The binder covers a surface of the Zinc finger CHCC-type domain-containing protein where short strands and loops present aromatic side chains, histidines, serines and cysteines.

Target sequence: MSAANDKHSETTMAGHSIPHFQNDGGHRMIEIGVKEFMCTGASVPFDHPHIYIDMGDDSEKVCSYCSTLYRYNATLKPEQTNPPGCVFHVKAA

Starting minibinder, 84 residues: SYHYYDYLVRLKNGQEVPPPPSEEYLNLYIKMLERLLKKARAKGAKGAKAAKIAEAILKRIKANYRENLRIIKEKEREYRRLLQ

Predicted starting complex, target first:
């Protein structure tokens, strides 16, 4: 898909009500500082449909599309991940 | 707590949430990744990063496909019940 034909969302972490995470690194598990979030699977164009996940009372959940395991770690800020660098960003074209 | 049920309650209350997962989209995603992987491999060294990303995701999805599909089907049934 060329840049001229890219009509994808201009959504960024800064403009969202909840964080979005990606797993470009191929990690089996990612620790995150929130229990309510969106999984994208990967950065564009490898992302799956962005899916809402809420851990509720659980401390971990698996994404039903990409199978990434997310584990809650209360010491992390909402924009932090472990391994680092798993926040999804889509900048406006 | 039940993530799909929470999604449906938020949807009914007019809160912004995306649609639930579906078996159709899981299968389409797999096919898209397979196409991207084939394309990346045809580029040789230029496509290595893209191939690595697609390969890692496909490996993980395939290893967990039945469980992921079971979860998706359960969520689809719950969604339909709440809309009836």
């Amino acid at each position: 898909m060329s840049a001229a034909n890219d009509k994808h969302s201009e959504t960024t972490m800064a403009g969202h009500s909840i964080p979005h995470f990606q797993n470009d690194g191929g990690h089996r598990m990612i620790e995150i500082g929130v229990k309510e979030f969106m999984c994208t699977g990967a950065s564009v164009p490898f992302d799956h449909p962005h899916i809402y996940i809420d851990m509720g009372d659980d401390s971990e959940k698996v994404c039903s599309y990409c199978s990434t395991l997310y584990r809650y770690n209360a010491t992390l800020k909402p924009e932090q991940t472990n391994p680092p660098g798993c926040v999804f960003h889509v900048k406006a074209a | 707590s039940y993530h799909y049920y929470d999604y449906l309650v938020r949807l009914k209350n007019g809160q912004e949430v995306p649609p639930p997962p579906s078996e159709e989209y899981l299968n389409l995603y797999i096919k898209m990744l397979e196409r991207l992987l084939k394309k990346a491999r045809a580029k040789g060294a230029k496509g290595a990063k893209a191939a690595k990303i697609a390969e890692a995701i496909l490996k993980r999805i395939k290893a967990n496909y039945r469980e992921n599909l079971r979860i998706i089907k359960e969520k689809e049934r719950e969604y339909r019940r709440l809309l009836q």

All structures and binding outcomes here come from computer models, not measurements. Each candidate edits the current lead, initially the starting design. Residues belong to the binder unless marked as the target's.

## Candidate 1

Tyr29, in helix 1, lies against target Phe46, Asp47 and His48 and hydrogen-bonds to the Phe46 backbone. Ala50, in helix 2, also touches target Phe46. How does Y29R with A50L compare with the start?

Prediction: It probably binds far worse. Arg29 bonds to the backbone of target Phe46 and Asp47 but packs only against His48, while Leu50 retains alanine's contact. Lost aromatic packing or crowding at position 50 could be responsible.

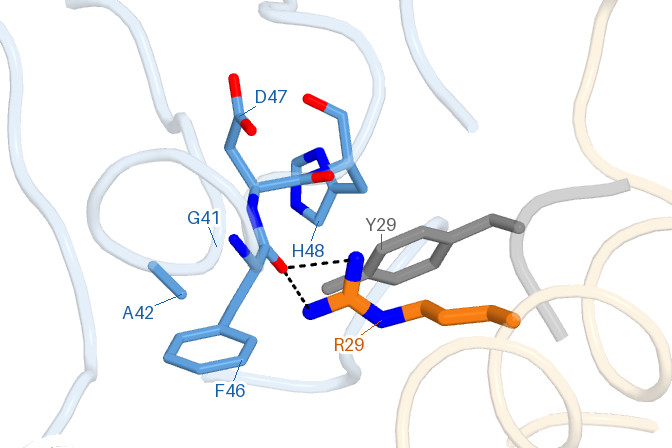
Y29R (old side chain gray, new orange) is shown with target Phe46, Asp47 and His48 (blue). Here and below, any dashes link polar atoms that lie close in one sampled model; the discussion ignores those that don't recur across predictions.

## Candidate 2

Loop residues Asp6 and Pro18 have no steady target contact. Can D6K and P18E go in without costing binding?

Prediction: Yes, binding should improve, and this becomes the current lead. The pose shifts, but Lys6 has no steady partner and Glu18 only grazes target Tyr52, so contacts leave the gain unexplained.

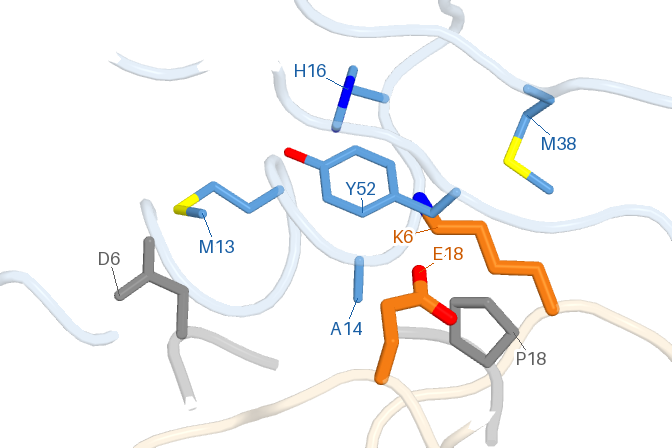
P18E and D6K are shown with target Met38 and Tyr52, the old binder overlaid on the new pose.

## Candidate 3

Loop residue Gln15 has no steady contact, and Met32 in helix 1 rests on target Phe46. What happens with Q15E and M32R?

Prediction: Binding likely stays about level, and neither edit is kept. Arg32 hydrogen-bonds to the backbone of target Pro45 and Asp47, perhaps offsetting the lost methionine packing.

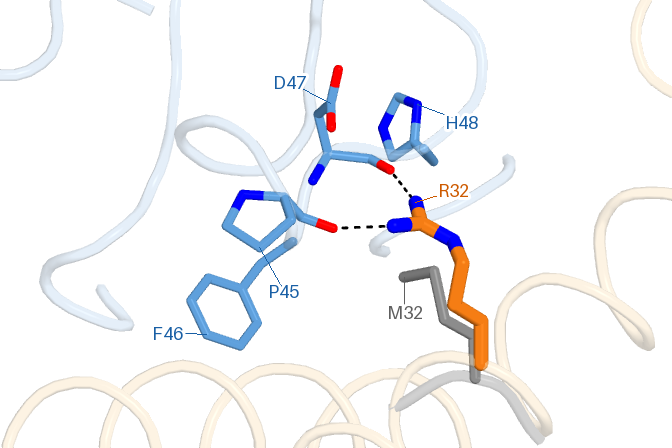
M32R is shown with target Pro45, Phe46 and Asp47.

## Candidate 4

Loop residue Pro21 touches target Tyr65. Asn68, in helix 2, hydrogen-bonds to target Ser67 and the backbone of target Ser64 and Tyr65. Will P21I with N68V bind worse?

Prediction: Yes, probably far worse. Ile21 touches target Ser64 and Tyr65, while Val68 merely rests on that serine. Valine's side chain cannot form hydrogen bonds, which plausibly contributes.

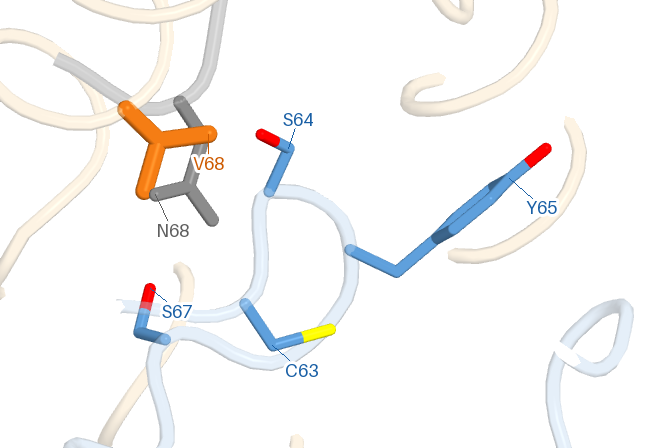
N68V is shown with target Ser64, Tyr65 and Ser67.

## Candidate 5

Leu33, in helix 1, contacts target Phe46, and Asn68 bonds to the target's Ser64–Ser67 stretch. Is binding preserved with L33V and N68R?

Prediction: No, a large drop is expected. The shorter Val33 loses its contact. Arg68 still bonds to target Tyr65 and Ser67, but not Ser64, so both patches may suffer.

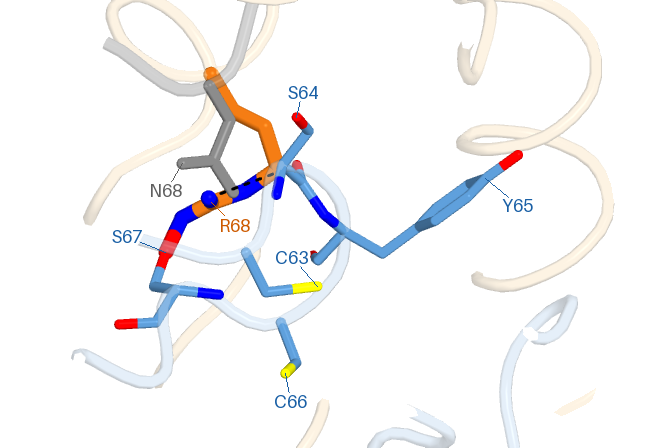
N68R is shown with target Cys63 through Ser67.

## Candidate 6

Pro21 meets target Tyr65, and Leu36 in helix 1 meets target Pro45 and Phe46. How does P21V with L36W compare with the current lead?

Prediction: It probably falls far short. Val21 touches target Ile51 and Tyr65, Trp36 keeps only target Phe46, and Ser22 loses its backbone bond to target Tyr65. A looser loop or tryptophan's bulk may unsettle the fit.

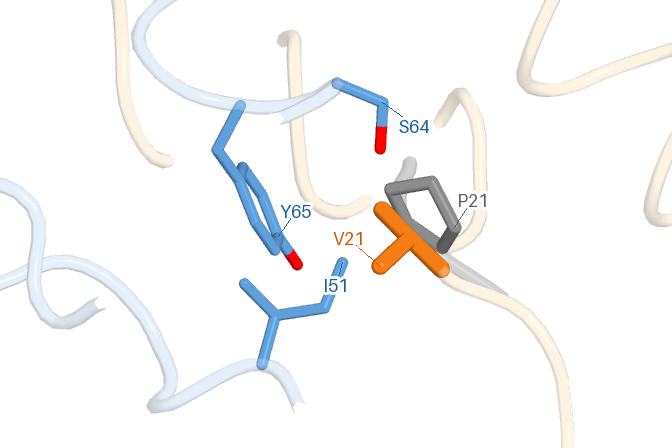
P21V is shown with target Ile51, Ser64 and Tyr65.

## Candidate 7

Arg60, in helix 2, bonds to the backbone of target Cys66, within the stretch that Asn68 grips. Can R60N and N68Q go in without costing binding?

Prediction: No, binding likely drops sharply. Asn60 only brushes the target, and Gln68 bonds to the backbone of target Cys63 and Ser64, giving up the bonds to target Tyr65 and Ser67. Side-chain length seems to matter as well as polarity.

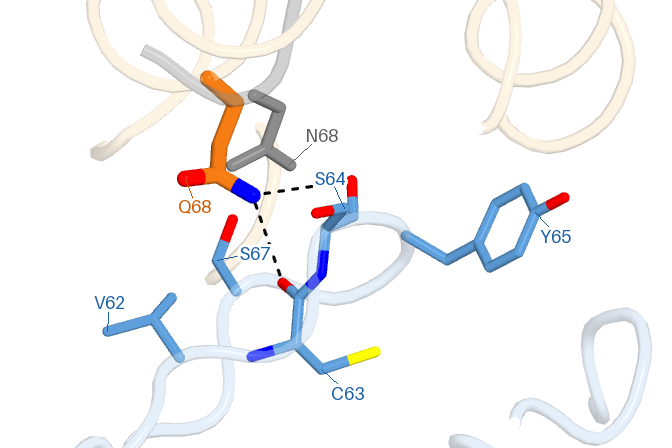
N68Q is shown with target Cys63, Ser64 and Ser67.

## Candidate 8

Loop residue Ser22 bonds through its backbone to target Tyr65, and Ala50 touches target Phe46. What happens with S22G and A50E?

Prediction: Binding is expected to decrease, although both contacts survive. Glycine may loosen the loop, and glutamate's charge may sit poorly against an aromatic ring.

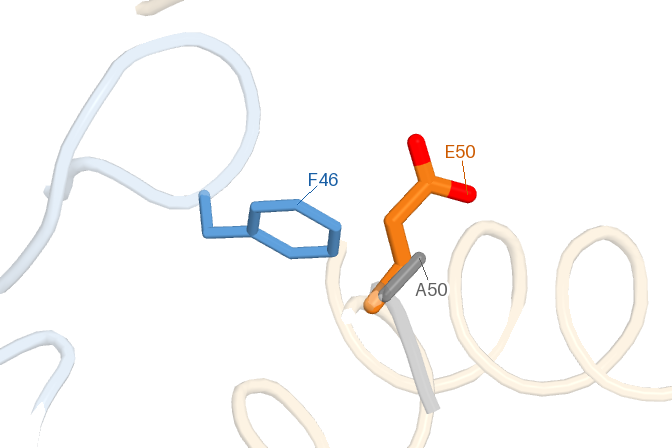
A50E is shown with target Phe46.

## Candidate 9

Loop residue Glu16 has no steady partner, whereas Asn68 bonds to target Ser64, Tyr65 and Ser67. Will E16Y with N68K bind worse?

Prediction: Yes, probably worse. Tyr16 finds no partner either. Lys68 bonds to target Cys63, Ser64 and Ser67, but nearby Asn64 and Ile71 lose their contacts, suggesting that the longer side chain displaces helix 2.

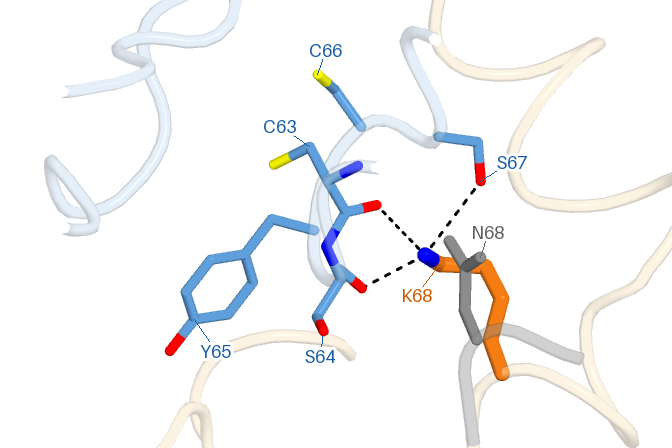
N68K is shown with target Cys63 through Ser67.

## Candidate 10

Pro21 rests on target Tyr65, and Ala50 on target Phe46. Does binding survive P21I and A50Q?

Prediction: It is likely much reduced. Both contacts persist and Ile21 adds target Ile51, so contacts alone do not explain the loss. The shifted pose may reflect a need for proline's rigidity or alanine's small size.

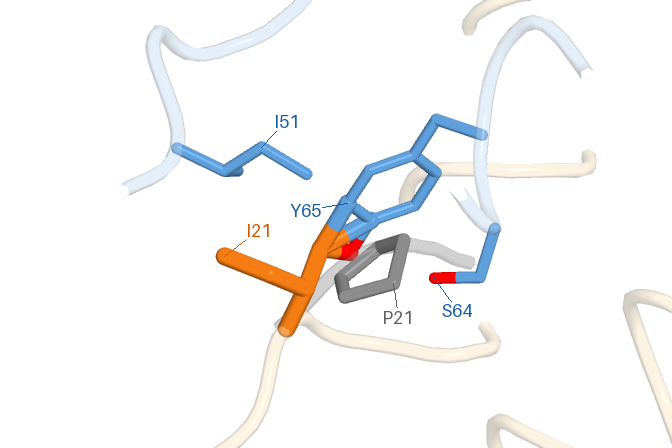
P21I is shown with target Ile51, Ser64 and Tyr65.

## Candidate 11

In helix 1, Leu26 touches target Tyr65 and Tyr29 lines the target's Phe46 loop. How does L26K with Y29L compare with the current lead?

Prediction: It probably binds far worse, in a different pose. Lys26 only skims the target, and Leu29 meets target His48, Tyr65 and Cys66 without tyrosine's hydrogen bond. Losing that bond or the nonpolar contact at position 26 could unseat the helix.

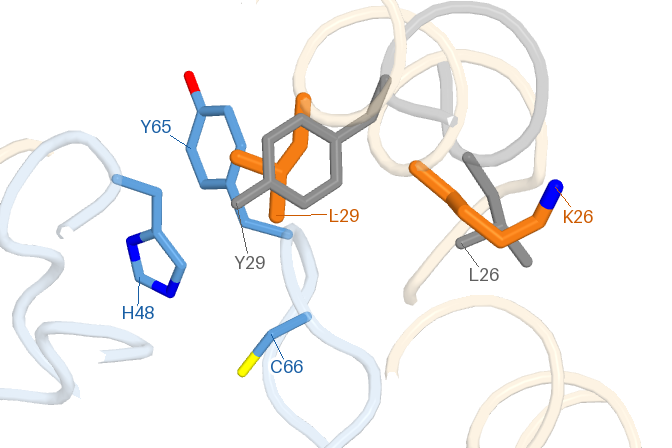
Y29L and L26K are shown with target His48, Tyr65 and Cys66, the old binder overlaid on the new pose.

## Candidate 12

Tyr29 bonds to target Phe46, and Ile53 in helix 2 touches target Asp24 and Phe46. Can Y29N and I53V go in without costing binding?

Prediction: No, binding likely drops. Asn29 touches target His48 and Pro49, and Val53 keeps only target Phe46. Asparagine is probably too short to reproduce tyrosine's bond.

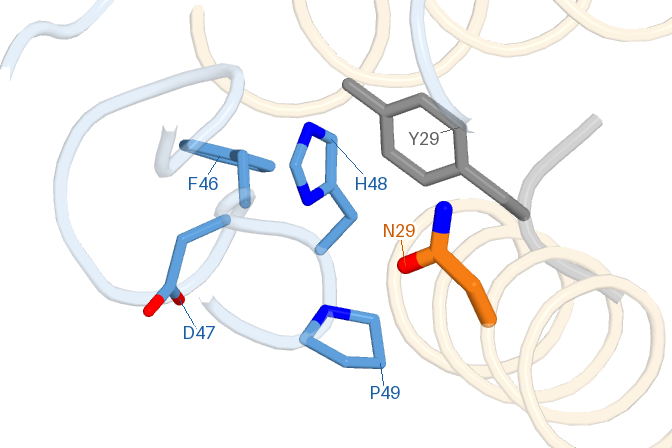
Y29N is shown with target Phe46 through Pro49.

## Candidate 13

Loop residue Tyr2 touches target Asp47, and Ile71 in helix 2 touches target Ser64. What happens with Y2D and I71Y?

Prediction: Binding should decrease. Asp2 loses the contact, possibly through repulsion from target Asp47. Tyr71 stays on target Ser64, though its bulk may disturb Asn68, which loses its bond to target Tyr65.

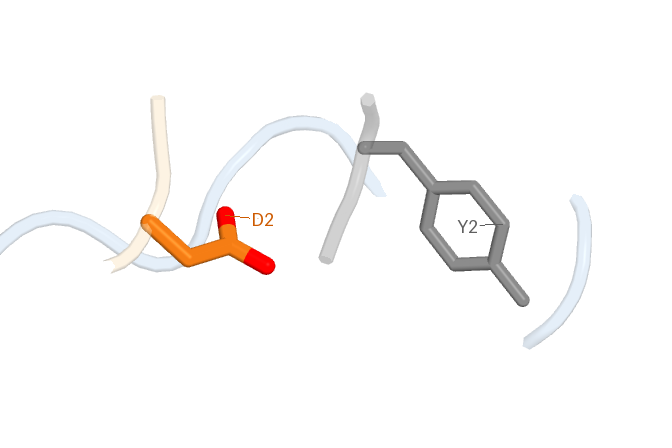
Y2D is shown with the old binder overlaid on the new pose and no target residue close enough to draw.

## Candidate 14

Loop residue Pro19 has no steady contact, and Met32 rests on target Phe46. Will P19W with M32R bind worse?

Prediction: No, probably better, and it becomes the current lead. Trp19 and Leu11 now lie against target Tyr52, while Arg32 only grazes target Pro45 and Asp47. Since M32R with Q15E changed little, tryptophan's broad ring is a plausible cause, though neither edit is tested alone.

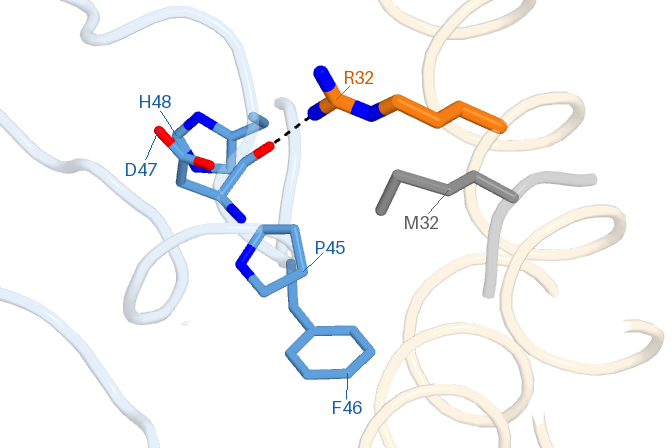
M32R is shown with target Pro45 through His48.

## Candidate 15

Glu16 now brushes target His8, and Arg66 in helix 2 has no steady contact. Is binding preserved with E16L and R66K?

Prediction: No, it is likely greatly reduced. The pose shifts, but neither new residue steadily touches the target, and the contacts offer no clear explanation.

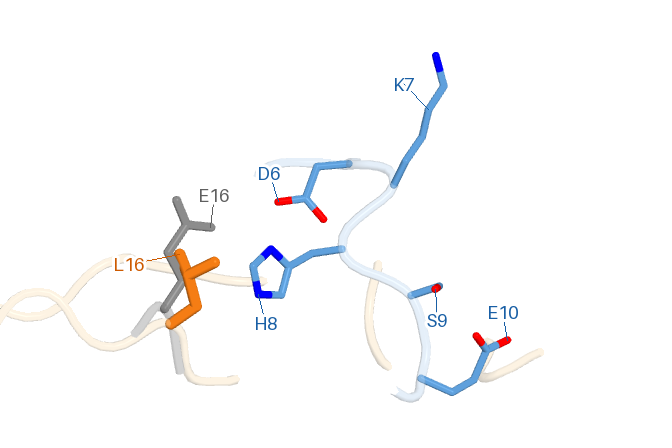
E16L is shown with target Asp6 through Glu10.

## Candidate 16

Loop residue Val17 sits against target Met38 and Tyr52, and Leu33 against target Phe46. How does V17S with L33I compare with the current lead?

Prediction: It probably binds worse. Ser17 scarcely reaches target Tyr52. Ile33 keeps target Phe46, but Ala50 and Ala54 lose it. Thinner nonpolar packing at either patch could explain the decline.

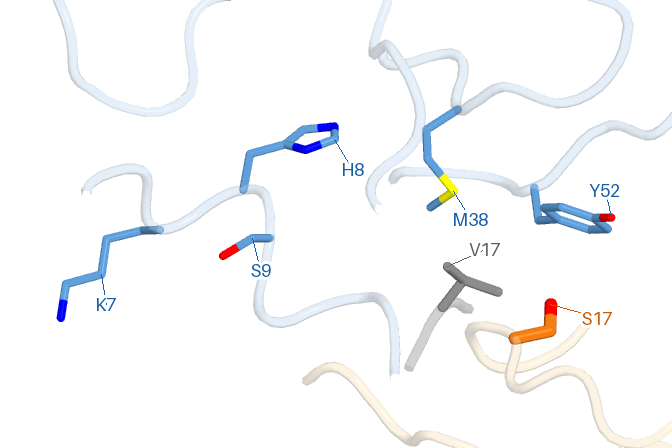
V17S is shown with target Met38 and Tyr52.

## What the target wants

Candidate 14, carrying D6K, P18E, P19W and M32R, is the best design and is predicted to bind far better than the start.

Final sequence: SYHYYKYLVRLKNGQEVEWPPSEEYLNLYIKRLERLLKKARAKGAKGAKAAKIAEAILKRIKANYRENLRIIKEKEREYRRLLQ

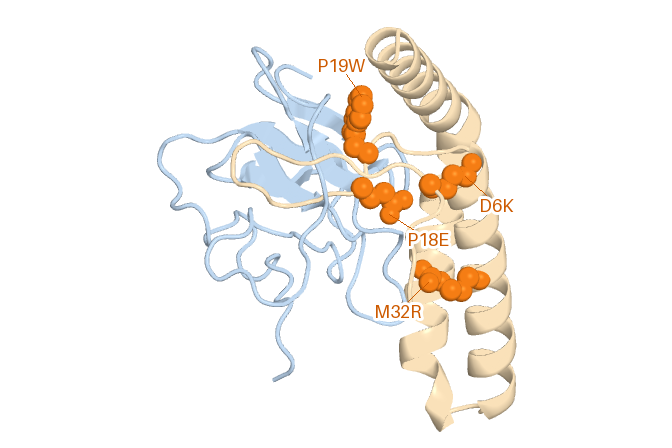
The final complex shows the target in pale blue, the binder in pale orange and the changed side chains as orange spheres.

The predictions favor nonpolar cover for the target's aromatic residues. Target Phe46 takes Leu33, Leu36, Ile53 and the small Ala50 and Ala54, with Tyr29 supplying both a ring and a hydrogen bond. Target Tyr65 takes Pro21, Tyr25, Leu26 and a backbone bond from Ser22. Target Tyr52 takes Leu11, Val17 and Trp19, and pairs its backbone with that of Glu18. The target's Ser64–Ser67 stretch favors hydrogen-bond donors of matched reach: long Arg60 and short Asn68.

Because edits come in pairs, individual effects remain inferences. Still, the predictions argue against replacing Pro21, Tyr29 or Asn68, enlarging Ala50, or making Val17 or Leu26 polar. Position 32 tolerates arginine, but even peripheral edits such as E16L with R66K can cost much predicted binding.